The binder covered a surface of the molybdopterin synthase sulfur carrier subunit from Chloroflexota where largely hydrophobic strands and their neighbouring loops met a polar turn and a short helix.

Target sequence: MKVTVRPFLFIRDALGDQREIEVKLNSSATISDLLTTLRREYGLPDEIPIGRGVFELFHGNEVRNMVILKDGRNIRFLEGMETKLEDGAEIALFPPVVGG

Starting antibody Fv: VH: EVQLVESGGGLVQPGGSLRLSCAASGFTFSSYAIHWVRQAPGKGLEWVASIYPSYDYAYYADSVKGRFTISADTSKNTAYLQMNSLRAEDTAVYYCARKDYLDDDKGIDYWGQGTLVTVSS VL: DIQMTQSPSSLSASVGDRVTITCRASQSISKWLAWYQQKPGKAPKLLIYSASTLQSGVPSRFSGSRSGTDFTLTISSLQPEDFATYYCQQDISYPYTFGQGTKVEIK

A model of the two together, with the target as the first chain:
Amino acid sequence: MKVTVRPFLFIRDALGDQREIEVKLNSSATISDLLTTLRREYGLPDEIPIGRGVFELFHGNEVRNMVILKDGRNIRFLEGMETKLEDGAEIALFPPVVGG
Amino acid sequence: EVQLVESGGGLVQPGGSLRLSCAASGFTFSSYAIHWVRQAPGKGLEWVASIYPSYDYAYYADSVKGRFTISADTSKNTAYLQMNSLRAEDTAVYYCARKDYLDDDKGIDYWGQGTLVTVSS
Amino acid sequence: DIQMTQSPSSLSASVGDRVTITCRASQSISKWLAWYQQKPGKAPKLLIYSASTLQSGVPSRFSGSRSGTDFTLTISSLQPEDFATYYCQQDISYPYTFGQGTKVEIK
């Protein structure tokens, strides 16, 4: 299957400043499988330097500081990391926004 | 208190353009997705477009893709719907509404009063 | 696209009646269905989200339930102020889609 990943802000920078990335996955892939692919094959790091600190994306296999939408639905309200993907799905990766 | 106020509706000829505004107040604008939902006279509700203002990320209904553009100005807490190449079937009351995208187990919990767009010769 | 089919399209009932409105999704949407009330000349108002969770400030006579892809809005004892049109809406994925509406008229 193919899915479209849309990274934003510092996550987009970490993925080479691409507005969208088409990712090929096995037909039974989950969000967890997608993130593994992004880390191994696209170089998505565990941390992003921001100012004097870091923006942690991963702690081991746990996702930190990313909001992940599947076709507009926050995966926290689906099956989380085990959320199944379908061909043509749109996956948005948002860093959290600090309100001001 | 939460407010969403639409403006910019009116009478326009087919093929014309209008720009709708949705002025938001009383909440953290960057924490919500903003939606445009329309209702033709005597008809039901139809989702039109959505935007995530802090990310400038948008979705569109197929019926409006290529003709409508949703945008937002976070410094003004305002979303916009630019409507080009208007057709008679675009005649409707246009509502702006909000939905929490962090706690998106909730529905569309605040709606503006709507602004009428009439596309007629 | 996910089609939402409401029934009935309209109904008439007396004050105090139990009213049931149903909504069917064309595919699985899990619990991700909302119910809205719209009075003439007014914006829609959220009643229920996540199939069965009552929005703050909504009277407890309103309730929602789910069985598979079938969803039900129930008004346990109809009041005069419940004269309105009711819409279901799925929000599992874009495009968001609404049912065609159910008009509730008081006899």
């Amino acid at each position: 299957m193919k899915v479209t990943v849309r990274p934003f802000l510092f996550i987009r920078d970490a993925l080479g400043d691409q507005r969208e990335i088409e990712v090929k996955l096995n037909s039974s892939a989950t969000i967890s499988d997608l993130l593994t692919t992004l880390r191994r094959e696209y170089g998505l790091p565990d941390e992003i330097p921001i100012g004097r600190g870091v923006f942690e994306l991963f702690h081991g296999n746990e996702v930190r500081n990313m909001v992940i939408l599947k076709d507009g639905r926050n995966i926290r309200f689906l099956e989380g990391m085990e959320t199944k993907l379908e061909d043509g799905a749109e996956i948005a990766l948002f860093p959290p926004v600090v309100g001001g | 208190e939460v407010q969403l106020v639409e403006s910019g509706g009116g009478l326009v000829q087919p093929g014309g353009s209008l720009r709708l505004s949705c002025a938001a107040s009383g909440f953290t604008f960057s924490s919500y997705a903003i939606h445009w939902v329309r209702q033709a006279p005597g008809k039901g509700l139809e989702w039109v477009a959505s935007i995530y203002p802090s990310y400038d990320y948008a979705y569109y209904a197929d019926s409006v893709k290529g003709r409508f553009t949703i945008s937002a100005d976070t410094s003004k807490n305002t979303a916009y719907l630019q409507m080009n190449s208007l057709r008679a079937e675009d005649t409707a009351v246009y509502y702006c509404a909000r939905k929490d995208y962090l706690d998106d187990d909730k529905g569309i919990d605040y709606w503006g009063q709507g602004t009428l767009v009439t596309v007629s010769s | 696209d996910i089609q939402m089919t409401q029934s009935p399209s309209s109904l008439s009932a007396s004050v105090g009646d139990r009213v049931t409105i149903t909504c069917r999704a064309s595919q699985s949407i899990s619990k991700w269905l909302a119910w809205y009330q719209q009075k003439p000349g007014k914006a829609p108002k959220l009643l229920i989200y996540s199939a069965s969770t009552l929005q703050s400030g909504v009277p407890s006579r309103f309730s929602g339930s789910r069985s598979g892809t079938d969803f039900t809005l129930t008004i346990s004892s109809l009041q005069p102020e419940d004269f309105a049109t009711y819409y279901c809406q799925q929000d599992i994925s874009y495009p968001y889609t609404f049912g065609q509406g159910t008009k509730v008229e008081i006899k």

All structures and outcomes described here were computed, and none was confirmed by experiment. Numbering is sequential along each chain. Binder residues carry the label VH or VL, and unlabelled residues belong to the target. Each design was built from and compared with the baseline, the best design up to that point.

With VH L102D/D109P and VL D91Y, predicted binding weakened greatly. VH Leu102 had rested against Val67 and VL Asp91 had formed a salt bridge with Arg73, while VH Asp109 had no consistent contact. The variant could not be placed reliably, but putting a charge against valine and removing an arginine's partner were both plausible costs.

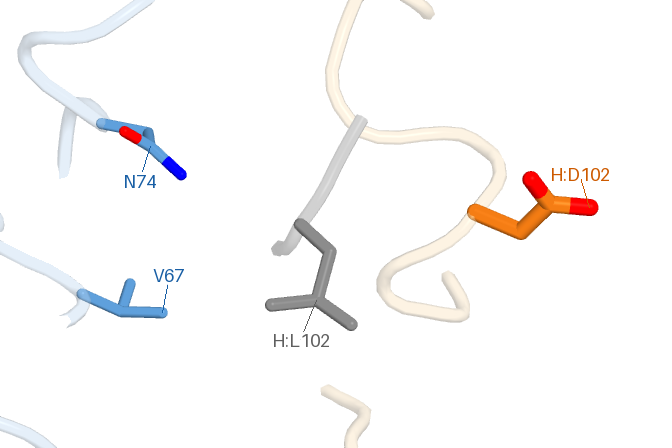
VH L102D is overlaid on the baseline pose, with the old side chain gray, the new one orange, and target Val67 and Asn74 blue. These views use one predicted model apiece and draw its polar contacts as dashes; some don't hold up in repeat predictions, and the text doesn't count them.

Given VH K106R, the model expected much diminished binding and found no dependable arrangement of the complex. VH Lys106, in CDR-H3, had made no stable contact with the target, and arginine kept its charge, so the contacts did not explain the result.

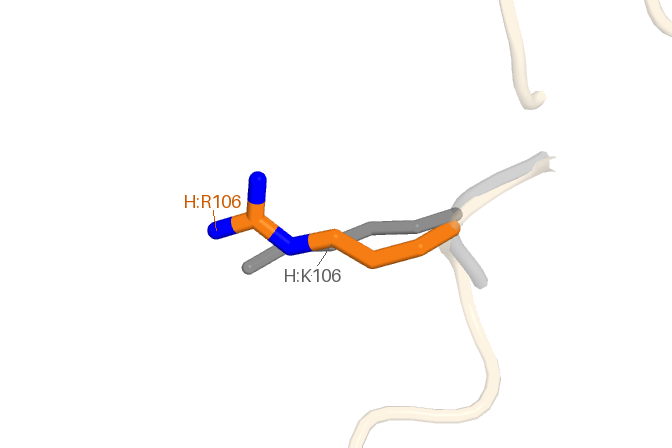
VH K106R is overlaid on the baseline pose, with no target residue close enough to draw.

VH Y57D/D104M/D105Q sharply weakened predicted affinity, leaving the binding geometry uncertain. VH Tyr57 had lain against Arg6, Phe8, Ala92 and Phe94 and hydrogen-bonded to Glu90, which an aspartate might repel. Methionine could not keep the salt bridge from VH Asp104 to Arg73, and VH Asp105 had touched Phe77.

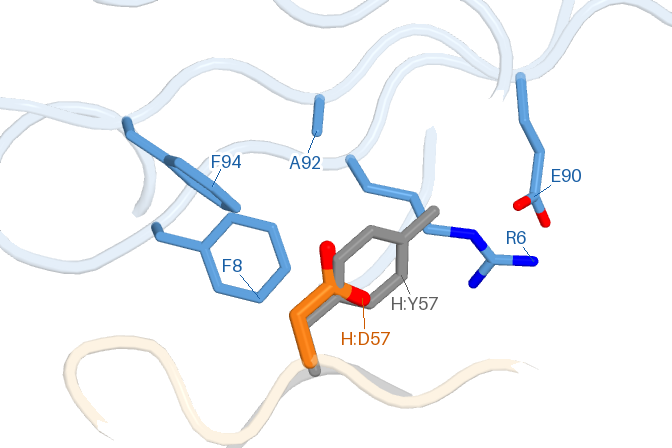
VH Y57D is overlaid on the baseline pose near target Arg6, Phe8, Glu90 and Phe94.

For VH Y52F, the prediction was far worse, with no trustworthy placement. VH Tyr52, in CDR-H2, had pressed against Leu69 and Phe94. Phenylalanine kept the ring and lacked only the hydroxyl, so those contacts did not account for such a loss.

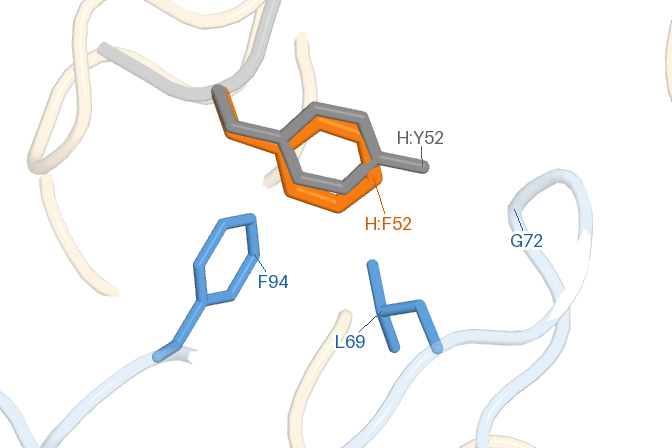
VH Y52F is overlaid on the baseline pose beside target Leu69, Gly72 and Phe94.

With VH Y101L and VL W32L/D91W, modelled binding fell steeply, and no clear complex emerged. VH Tyr101 had contacted Phe94, VL Trp32 had covered Arg73 and Phe77, and VL Asp91 had paired with Arg73. Two aromatic side chains and a charge were replaced together, so their effects could not be separated.

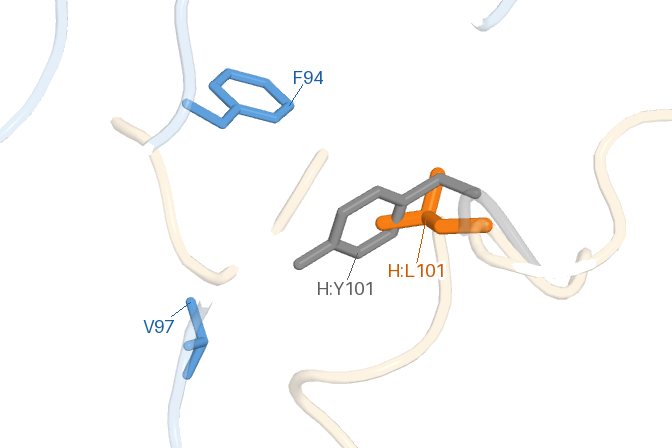
VH Y101L is overlaid on the baseline pose near target Phe94 and Val97.

Given VH K106R and VL S30D/T53N, the model expected improved binding, and all three edits entered the baseline. None of these positions had held a steady contact. The new VL Asp30 lay near the similarly charged Glu79, while VH Tyr59 lost its packing against Asp71 and its hydrogen bond to the Gly72 backbone. These changes did not explain the gain. Because VH K106R had fared badly alone, its effect apparently depended on the accompanying edits.

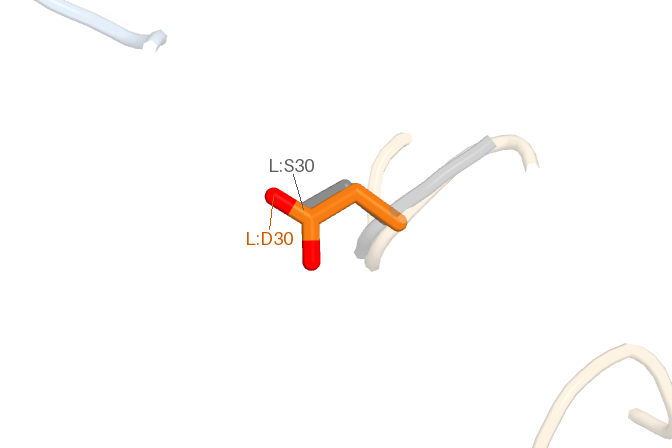
VL S30D is shown with no target residue close enough to draw.

VH Y55S/Y101L with VL I92L greatly reduced predicted affinity and gave no reliable pose. VH Tyr55 had nestled among Phe8, Leu9, Phe94 and Val97 while hydrogen-bonding to the Pro95 backbone, and serine was probably too short for either role. The ring of VH Tyr101 was also taken from Phe94, whereas VL Ile92 had only grazed the target.

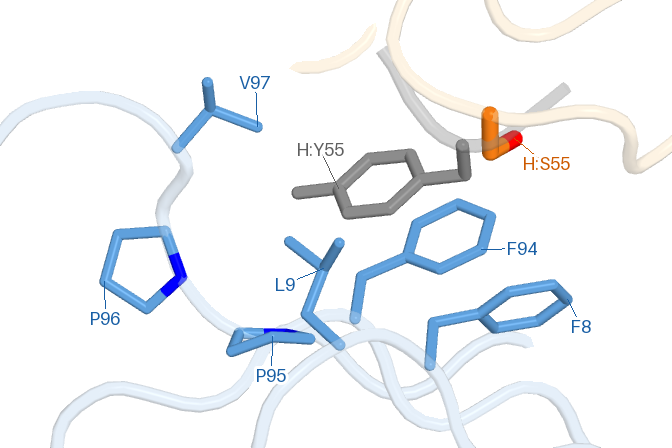
VH Y55S is overlaid on the baseline pose among target Phe8, Leu9, Phe94, Pro95 and Val97.

For VH Y52F on the updated baseline, the computed verdict was again far worse, with the placement unresolved. The tyrosine had still rested on Leu69 and Phe94. The repeated result suggested that its hydroxyl mattered in a way this packing did not reveal.

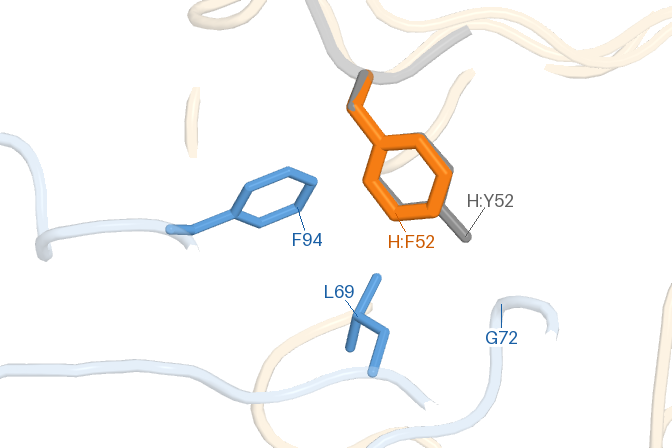
VH Y52F appears beside target Leu69, Gly72 and Phe94.

With VH Y101S, predicted binding weakened severely, and the model could not settle on a complex. VH Tyr101 had touched Phe94 and used its backbone to hydrogen-bond to Asn74. Serine could in principle keep a backbone bond, so the missing ring was the likelier cause.

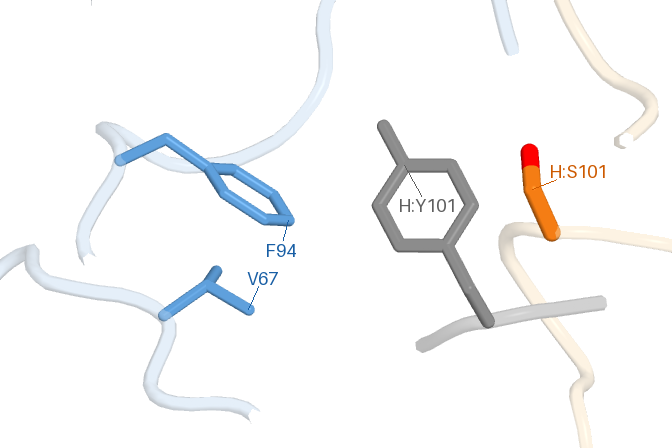
VH Y101S appears near target Val67 and Phe94.

Given VH S54F/Y55V and VL S93D, expected binding was much diminished and the geometry unclear. Valine lacked the reach and hydroxyl with which VH Tyr55 had engaged the patch around Phe94 and Pro95. VH Ser54 had brushed Val97, where phenylalanine might crowd, and VL Ser93 had brushed Asp71, where another acid might be repelled.

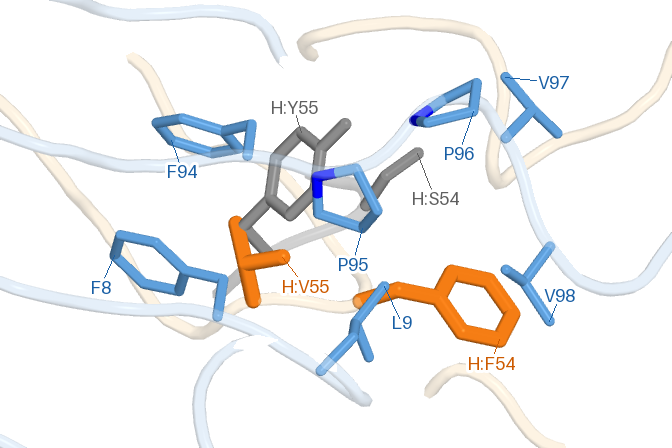
VH S54F/Y55V appears among target Phe8, Leu9, Phe94, Pro95 and Val97.

VH Y55W/Y57F with VL S93T sharply lowered predicted affinity, and no convincing pose remained. Both VH positions stayed aromatic but gave up the hydroxyls suited to bonding with the Pro95 backbone and Glu90. Aromatic character alone therefore seemed insufficient, although tryptophan's bulk or the VL edit near Asp71 could also have contributed.

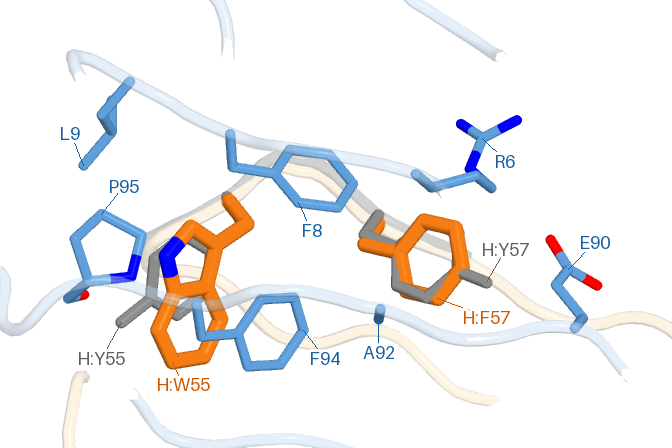
VH Y55W/Y57F is overlaid on the baseline pose near target Phe8, Glu90, Phe94 and Pro95.

For VH D103F/D104I with VL D91Y, the prediction was far worse, without a dependable placement. VH Asp103 had formed a salt bridge with Arg76, and both VH Asp104 and VL Asp91 had paired with Arg73. Bulky neutral replacements presumably left these arginines without compensating charge.

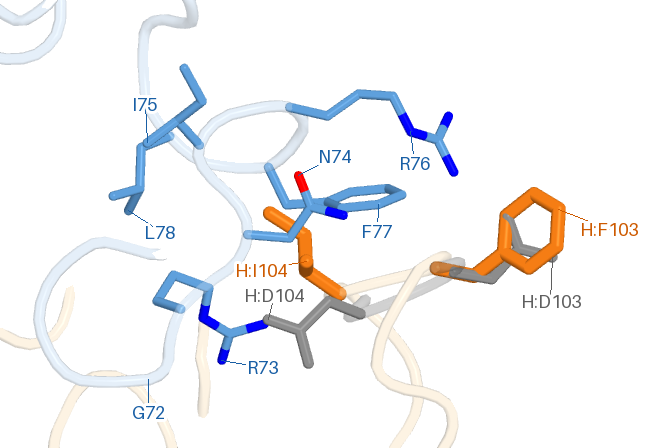
VH D103F/D104I is overlaid on the baseline pose near target Arg73, Asn74, Arg76 and Phe77.

With VH K99Q, predicted binding improved greatly, and the edit joined the baseline. VH Lys99 had held a positive charge close to Arg73. Neutral glutamine made only light contact there and probably relieved the repulsion. VH Asp105 gained a salt bridge with Arg73, while VH Tyr52 and VH Tyr101 gained packing against Gly72 and Leu69, respectively. In exchange, VH Asp103 lost its bridge to Arg76, and VH Asp104 lost its packing and backbone hydrogen bond with Arg73.

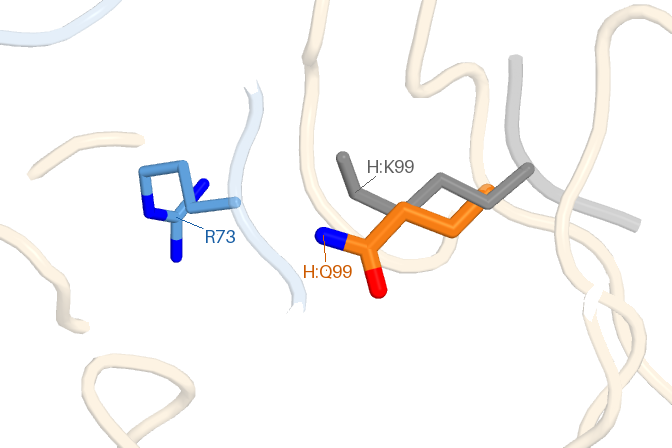
VH K99Q appears beside target Arg73.

Given VH Y52F/D103E/D105N, the model expected greatly diminished binding. VH Phe52 kept the ring contacts but lost the hydrogen bond that tyrosine now made to the Gly72 backbone. VH Asn105 still touched Phe77 but could not form the salt bridge to Arg73. These polar losses may have outweighed gains such as a bond from the VH Glu103 backbone to Arg76.

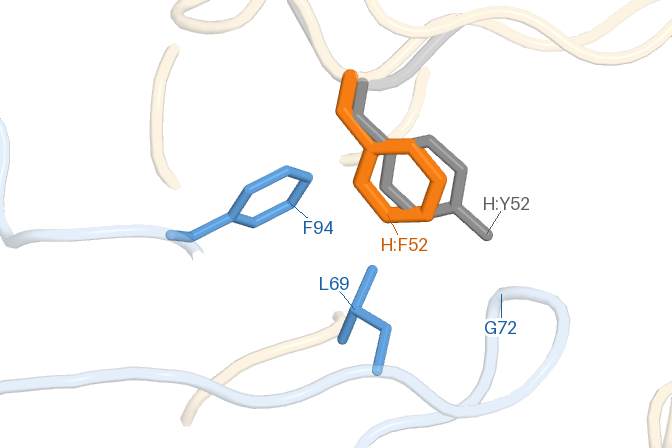
VH Y52F is shown with target Leu69, Gly72 and Phe94.

VH S31Y/L102D with VL W32S severely weakened modelled affinity and left the complex ill defined. VH Ser31 had made no lasting contact. Aspartate again replaced the leucine against Val67, and serine removed the broad ring spanning Arg73, Phe77 and Leu78, so lost nonpolar packing was a reasonable explanation.

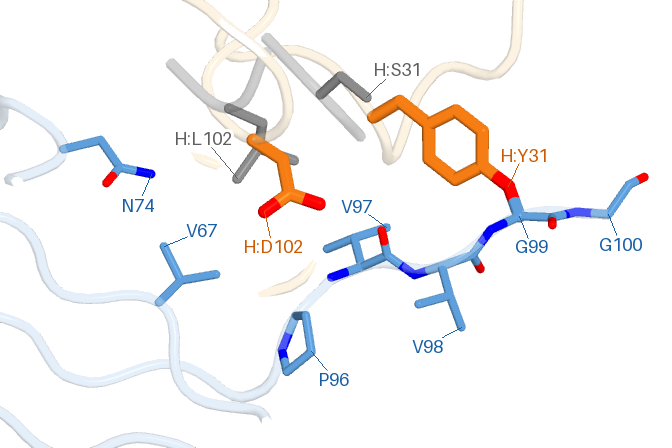
VH S31Y/L102D is shown with target Val67, Asn74 and Pro96 through Gly100.

For VL W32L, the computed result was far worse. Tryptophan had covered Arg73, Phe77 and Leu78, whereas leucine merely skimmed Arg73 and Leu78 and no longer reached Phe77. Although contacts with Gly72 appeared elsewhere, VH Tyr101 lost Leu69. This single edit suggested that the site needed a broad, flat side chain, beyond simple hydrophobicity.

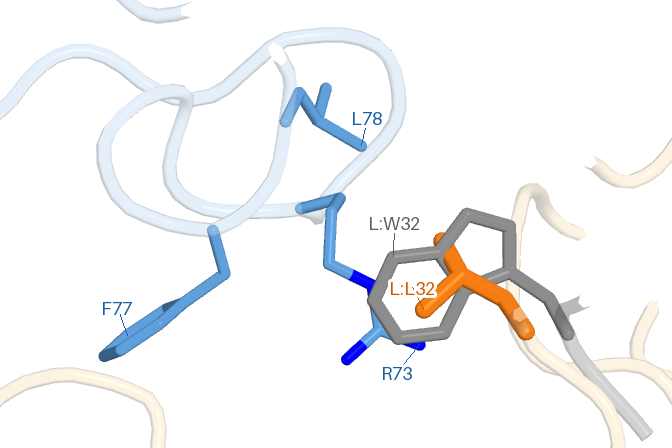
VL W32L appears beside target Arg73, Phe77 and Leu78.

With VH Y57F/D103G and VL D91W, predicted binding dropped sharply, and no reliable arrangement was found. The edits removed the hydroxyl that bonded to Glu90 and an acid paired with Arg73. VH Asp103 had only lightly touched Arg76 and Phe77, but glycine might have loosened CDR-H3.

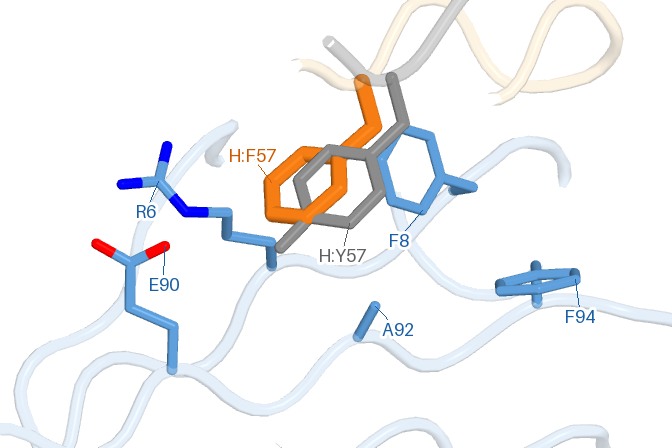
VH Y57F appears among target Arg6, Phe8, Glu90, Ala92 and Phe94.

Given VH Y101K, the model expected much weaker binding and could not position the binder with confidence. VH Tyr101 had lain against Leu69 and Phe94. As with serine, loss of the ring was the likely cost, and lysine also brought a charge to a nonpolar patch.

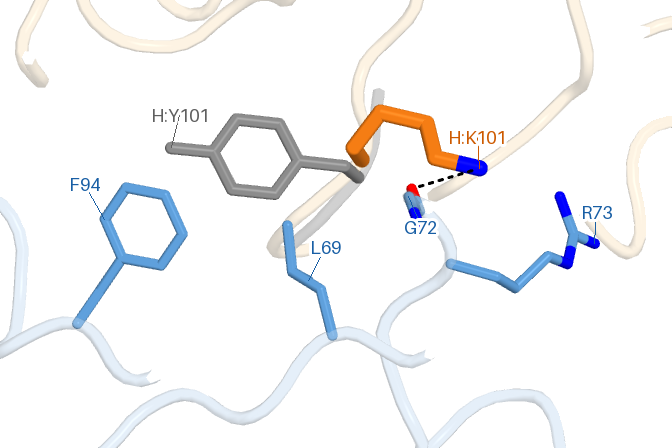
VH Y101K appears near target Leu69, Gly72, Arg73 and Phe94.

The best design overall carried VH K99Q/K106R and VL S30D/T53N. It had a confidently modelled interface and was predicted to bind far better than the starting Fv.

Final sequence: VH: EVQLVESGGGLVQPGGSLRLSCAASGFTFSSYAIHWVRQAPGKGLEWVASIYPSYDYAYYADSVKGRFTISADTSKNTAYLQMNSLRAEDTAVYYCARQDYLDDDRGIDYWGQGTLVTVSS VL: DIQMTQSPSSLSASVGDRVTITCRASQSIDKWLAWYQQKPGKAPKLLIYSASNLQSGVPSRFSGSRSGTDFTLTISSLQPEDFATYYCQQDISYPYTFGQGTKVEIK

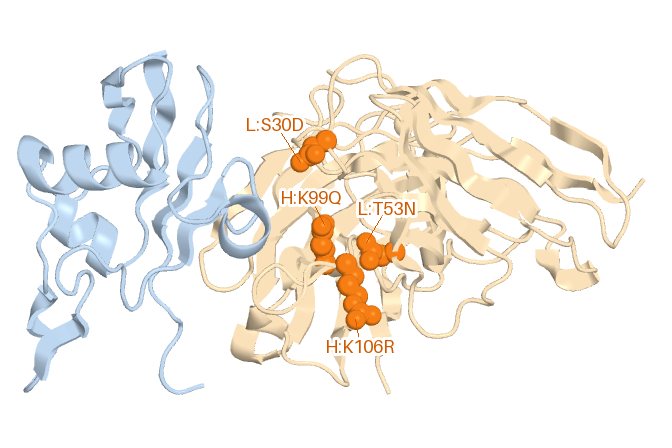
The final complex is shown with the target pale blue, the binder pale orange, and the side chains that differ from the start as orange spheres.

On the target's hydrophobic face around Phe94, the predictions favored tyrosines at VH 52, 55, 57 and 101. The first three combined ring packing with hydrogen bonds to the Gly72 backbone, the Pro95 backbone and Glu90, respectively. VH Leu102 supplied a nonpolar partner for Val67, and VL Trp32 a broad ring for Arg73, Phe77 and Leu78. Single edits supported the preferences at VH 52, VH 101 and VL 32, while the others rested on contacts and combined edits.

Around Arg73, the predictions favored a neutral side chain at VH 99 and, on the less direct evidence of combined edits, acids at VL 91 and VH 105. They argued against shrinking the interface aromatics, removing their hydroxyls, placing charges on the hydrophobic face, or leaving a positive side chain next to Arg73.